Q: The target is the anti-sigma K factor RskA C-terminal domain-containing protein from Cereibacter changlensis: MAVEPRPAAPALTATLSATAEPLTFAASYDAATEELTVTHTAGPNPGADSSYELWVIVGAGAPASLGLIDAQTVTRNLPALTPGATLAVSREPLGGSPDGAPTEVLVSGVVTSS

The starting antibody Fv, with heavy (HC) and light (LC) chains each numbered sequentially, is: VH: EVQLVESGGGLIQPGGSLRLSCVVSGFTVRKDLMSWIRQAPGKGLEWVSVIGGKPLLHYADSVKGRFTISRDSSQNTLYLQMNSLRAEDTAVYYCARLDNDNAAWGQGTLVTVSS VL: DIQMTQSPSPLSASVGDRVTITCQASQDIYNQLNWYQQKPGKAPKLLIHDATNLQAGVPSRFSGSGSGTDFTFTISSLQPEDIATYYCQQGLVISSTFGGGTKVEIK

A: Every structure and effect described here is computed by a prediction model, not measured.

Q: What does HC K31I do?

A: Predicted binding is greatly reduced. HC Lys31, in CDR-H1, lies against target Asp99 and Ala101, and the isoleucine variant cannot be placed reliably. A flexible, positive side chain probably suits this acidic loop better than a branched hydrocarbon.

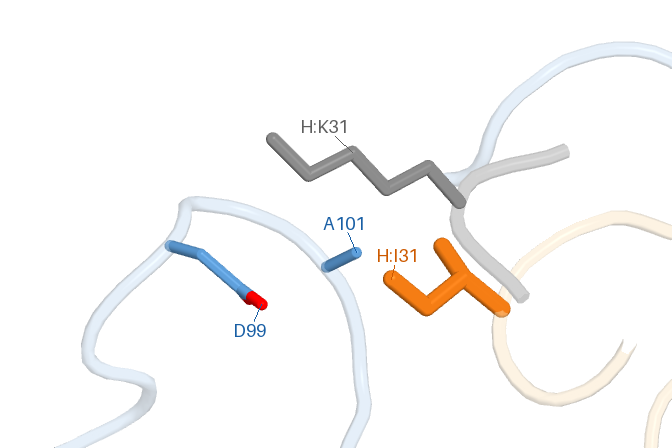
HC K31I beside target Asp99 and Ala101, with the old side chain gray, the new one orange and target residues blue. In every panel, a dashed line is a polar contact in that particular model; only those that persist from model to model count as bonds in the text.

Q: What about HC D32Y, next door?

A: It ranks better and becomes the reference, the design that further edits build on. HC Asp32 only grazes target Ala62, whereas tyrosine packs against it. The ring plausibly offers the alanine's methyl group a better surface than a carboxylate does.

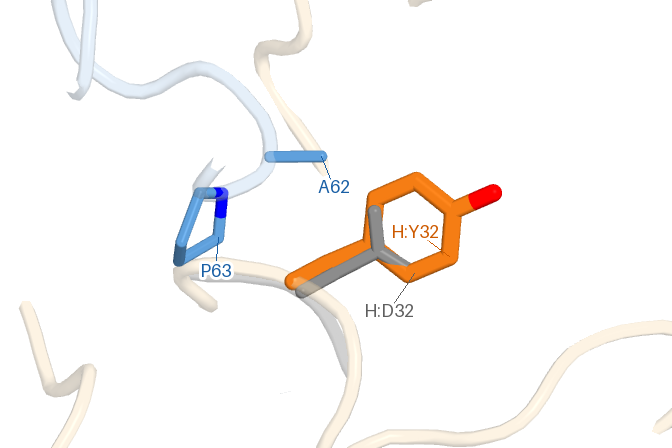
HC D32Y with target Ala62 and Pro63.

Q: How does HC L33G fare?

A: Computed binding goes down sharply. HC Leu33 covers a nonpolar patch of target Ile57, Ala60 and Pro63, while glycine merely brushes Ala60 and Gly61. HC Leu56 also loses target Ile57. Removing the side chain likely leaves the patch poorly filled.

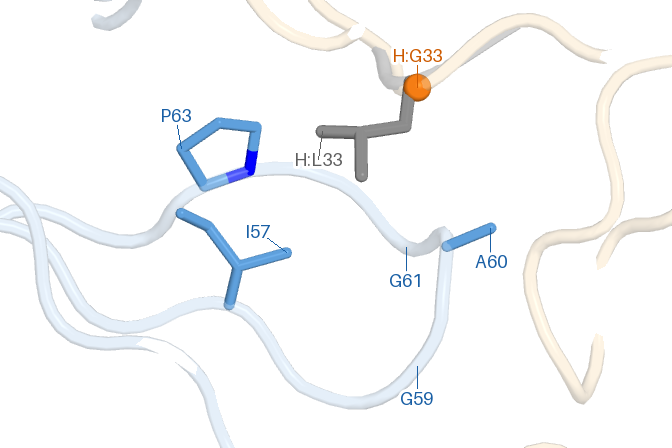
HC L33G with target Ile57, Ala60, Gly61 and Pro63.

Q: And HC L33D?

A: The calculation strongly disfavors it. No dependable pose emerges, so the new contacts are unknown. Aspartate is shaped roughly like leucine, but burying its charge against that nonpolar patch would presumably be costly.

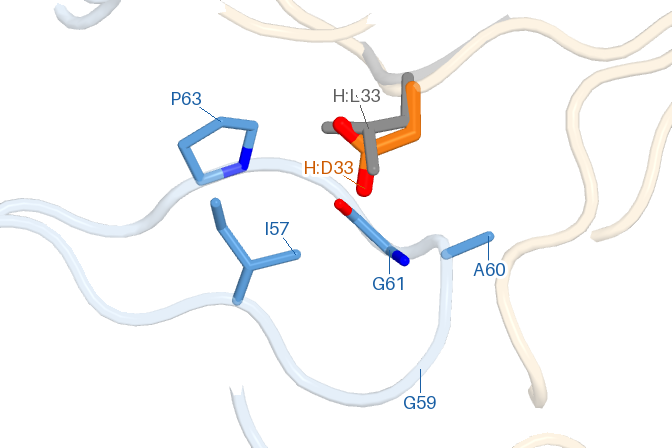
HC L33D laid onto the earlier design's pose, near target Ile57, Ala60 and Pro63.

Q: What happens with LC G91S and L92T together?

A: Predicted affinity falls steeply. In the reference's CDR-L3, LC Gly91 skims target Val58 and Gly59, and LC Leu92 rests on target Gly84. The variant's placement is uncertain. Added bulk or branching near the backbone may disturb the loop, but neither edit can be singled out.

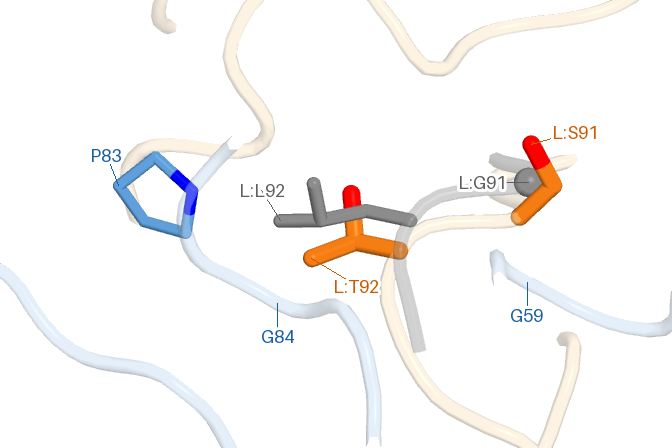
LC G91S and L92T with target Gly59, Pro83 and Gly84.

Q: What comes of pairing HC Y32S with HC L33F?

A: The pair ranks far worse. Serine gives up the tyrosine's contact with target Ala62, while phenylalanine meets the same residues as leucine. HC Leu56 loses target Ile57, and HC Asp99, in CDR-H3, loses its packing on target Gly61 and its hydrogen bond to the Ala62 backbone. This trial alone cannot divide the blame.

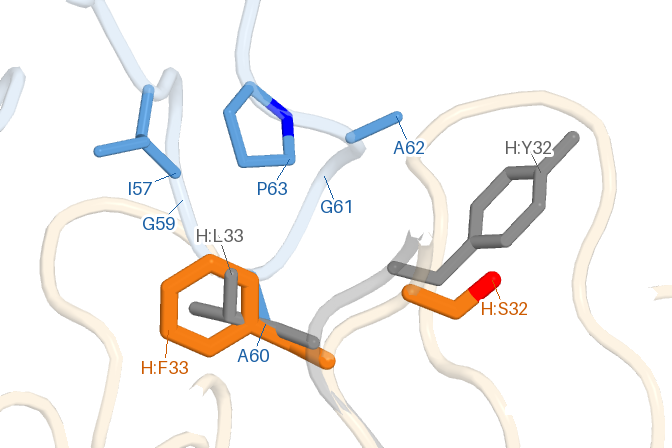
HC Y32S and L33F with target Ile57, Ala60, Ala62 and Pro63.

Q: And HC L33F alone?

A: Predicted binding is again much reduced, even with HC Tyr32 present. The ring still reaches target Ile57, Ala60 and Pro63, and HC Pro55 gains target Ala18, but HC Leu56 loses target Ile57. Phenylalanine may be bulky enough to shift the surrounding fit.

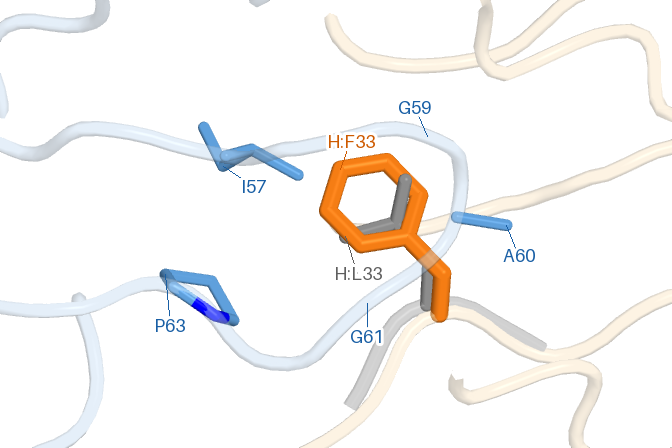
HC L33F with target Ile57, Ala60 and Pro63.

Q: How about HC L33D combined with HC K54V?

A: This ranks far below the reference, with no trustworthy pose. HC Lys54, in CDR-H2, has only a glancing contact with target Val105 beforehand. Trading the leucine's packing for aspartate is already damaging alone, and the valine does not rescue it.

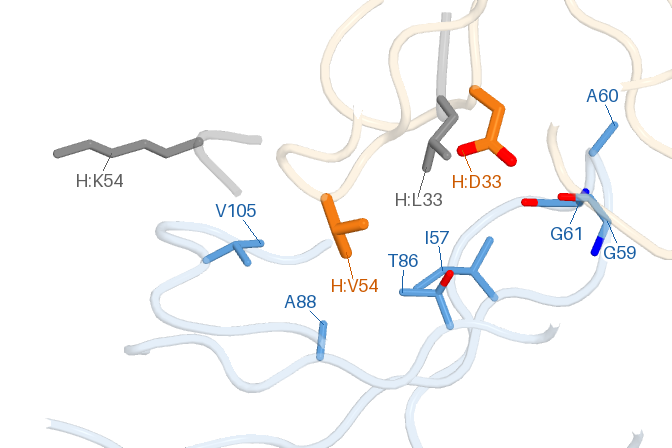
HC L33D and K54V with target Ile57, Ala60 and Val105.

Q: What do HC P55Y and LC V93H do together?

A: Predicted binding is essentially unchanged, and the reference stays. HC Pro55 lies along target Val105, Leu106 and Val107; tyrosine covers Glu104, Val105 and Leu106. LC residue 93 trades target Gly84 for Val110. HC Leu33 gains a backbone hydrogen bond with target Gly61, but HC Lys31 loses target Asp99, and HC Leu56 loses target Ile57 and Ser108. Gains and losses may cancel.

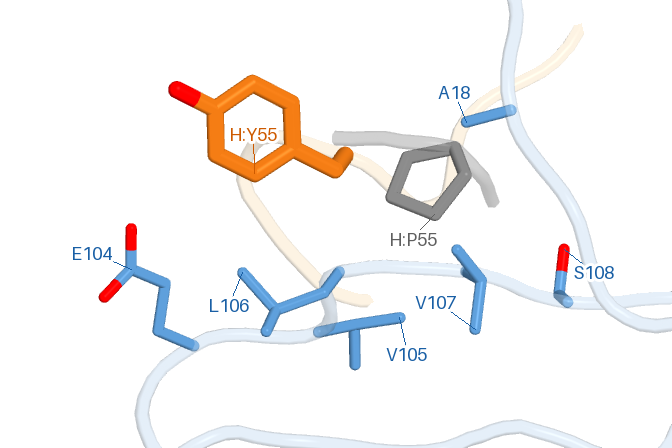
HC P55Y with target Glu104, Val105, Leu106 and Val107.

Q: What is the effect of LC V93P?

A: Computed binding goes far down. LC Val93 sits against target Gly84, and the proline variant finds no convincing pose. Since histidine is tolerated here in the paired trial, the trouble may be proline's restriction of the backbone.

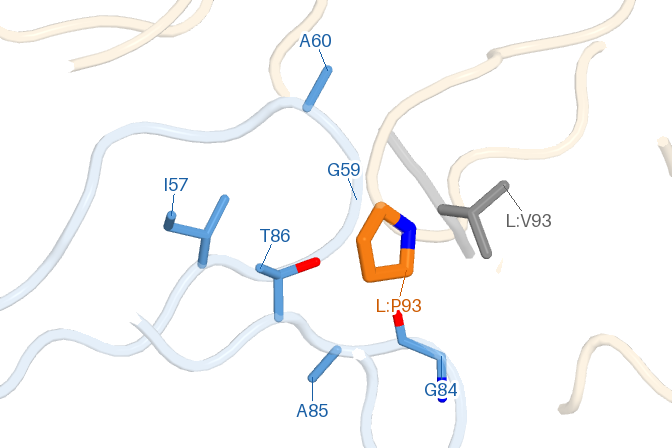
LC V93P laid onto the earlier design's pose, near target Gly59, Gly84 and Thr86.

Q: Where does HC G52F land?

A: Predicted affinity rises, making this the new reference. HC Gly52, in CDR-H2, hardly reaches target Val105, while phenylalanine packs against Pro63, Pro102 and Val105. Covering that nonpolar surface apparently outweighs HC Pro55 losing target Leu106 and Val107.

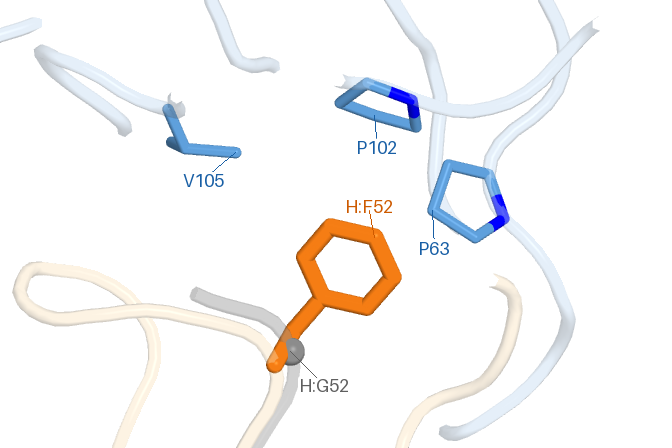
HC G52F with target Pro63, Pro102 and Val105.

Q: How does HC L33I compare?

A: It is heavily disfavored by the calculation. Isoleucine keeps target Ile57 and Ala60 but misses Pro63, and HC Asp99 loses its hydrogen bond to target Ala62. New packing, of HC Phe52 on target Ile57 and HC Pro55 on target Leu106 and Val107, does not compensate. Where the side chain branches seems to matter, even at equal size.

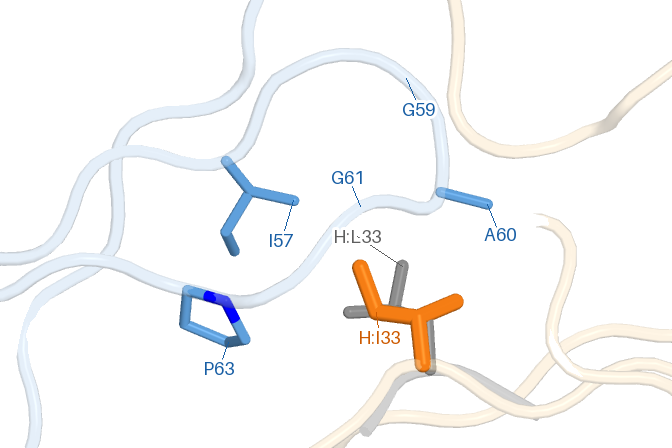
HC L33I with target Ile57, Ala60 and Pro63.

Q: What about HC R30Q?

A: Predicted affinity falls a long way. HC Arg30 forms a salt bridge with target Asp99 and a hydrogen bond to the Pro102 backbone; the shorter, neutral glutamine holds no lasting contact. HC Lys31 picks up a salt bridge to that aspartate, so arginine's reach and hydrogen bonding probably matter alongside its charge.

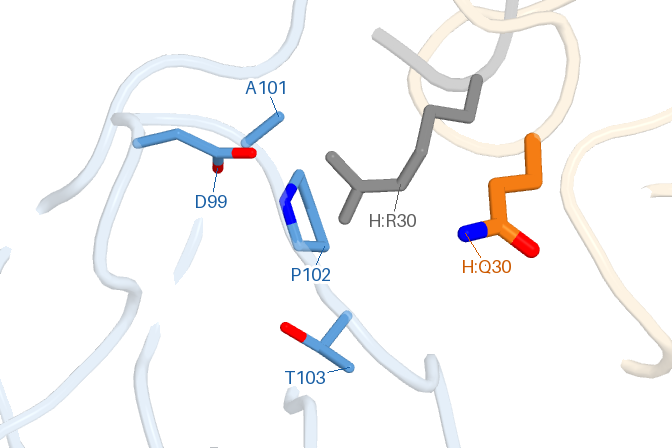
HC R30Q with target Asp99, Ala101 and Pro102.

Q: What follows from HC P55V with LC Q32Y?

A: Predicted binding is improved, and both edits enter the reference. HC Val55 keeps the proline's contact with target Val105 and adds Leu106. In CDR-L1, LC Tyr32 packs against target Val58, which glutamine scarcely meets. Either gain in nonpolar contact could be responsible.

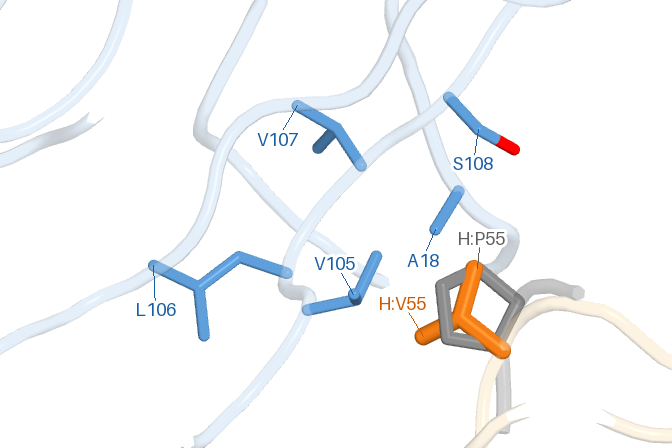
HC P55V with target Val105, Leu106 and Val107.

Q: And HC L56I with LC I94Q?

A: Computed binding goes down markedly. HC Leu56 rests on target Ser108, but isoleucine finds no stable partner. LC residue 94 switches from packing on target Gly59 to hydrogen bonding with its backbone. HC Arg30 loses its salt bridge and hydrogen bond, and HC Lys31 loses target Asp99, although HC Phe52 gains target Ile57 and HC Lys54 gains target Glu104.

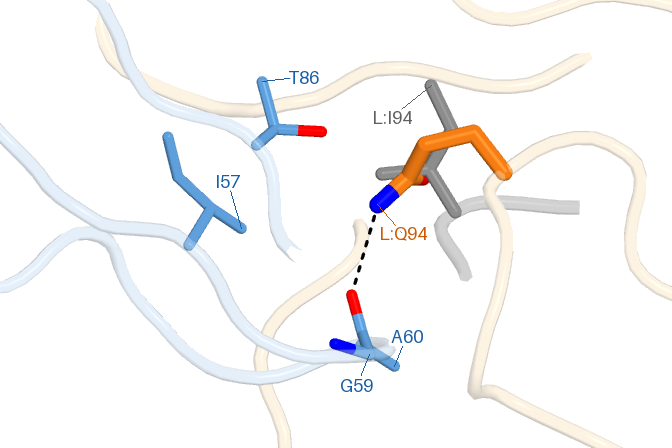
LC I94Q with target Ile57, Gly59 and Ala60.

Q: What does LC I94Q do by itself?

A: It ranks about level with the reference and is not kept. Glutamine exchanges packing on target Gly59 for a hydrogen bond to Thr86, and HC Asp99 gains packing on target Ala62. This points to HC L56I, alone or in combination, as the likely cause of the previous drop.

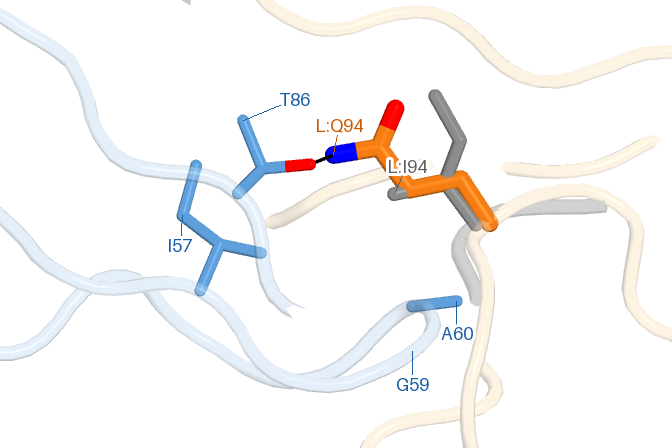
LC I94Q with target Gly59 and Thr86.

Q: Which design is best overall?

A: The one carrying HC D32Y, G52F and P55V with LC Q32Y. It ranks far better than the start, and its interface is confidently predicted: VH: EVQLVESGGGLIQPGGSLRLSCVVSGFTVRKYLMSWIRQAPGKGLEWVSVIFGKVLLHYADSVKGRFTISRDSSQNTLYLQMNSLRAEDTAVYYCARLDNDNAAWGQGTLVTVSS VL: DIQMTQSPSPLSASVGDRVTITCQASQDIYNYLNWYQQKPGKAPKLLIHDATNLQAGVPSRFSGSGSGTDFTFTISSLQPEDIATYYCQQGLVISSTFGGGTKVEIK

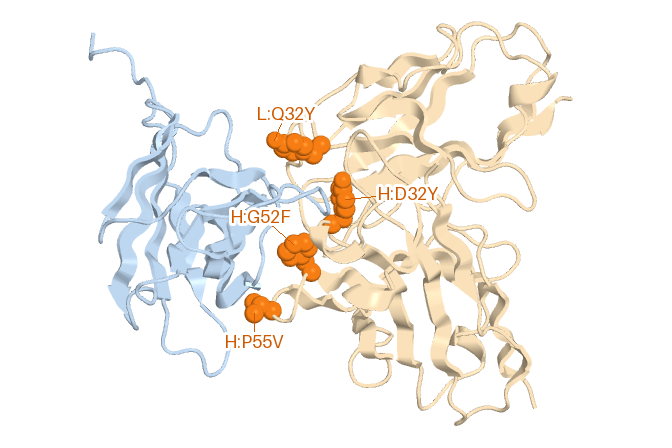
The final complex, with the target pale blue, the binder pale orange and side chains that differ from the start as orange spheres.

Q: What does this target want from a binder?

A: The predictions favor closely fitted nonpolar packing beside a charged anchor. That means leucine at HC 33 against target Ile57, Ala60 and Pro63, with HC Arg30 and Lys31 at target Asp99. They reward aromatic rings where contact is initially marginal: HC Tyr32 on target Ala62, and HC Phe52 on target Pro63, Pro102 and Val105. HC Val55 and LC Tyr32 are favored as a pair. The best model also keeps hydrogen bonds from HC Asp99 to the target Ala62 backbone, and between the LC Gly91 and Leu92 backbones and target Gly59.

The predictions disfavor glycine, aspartate, phenylalanine and even isoleucine at HC 33, the neutral replacements tried at HC 30 and 31, proline at LC 93, the LC G91S and L92T pair, and probably isoleucine at HC 56.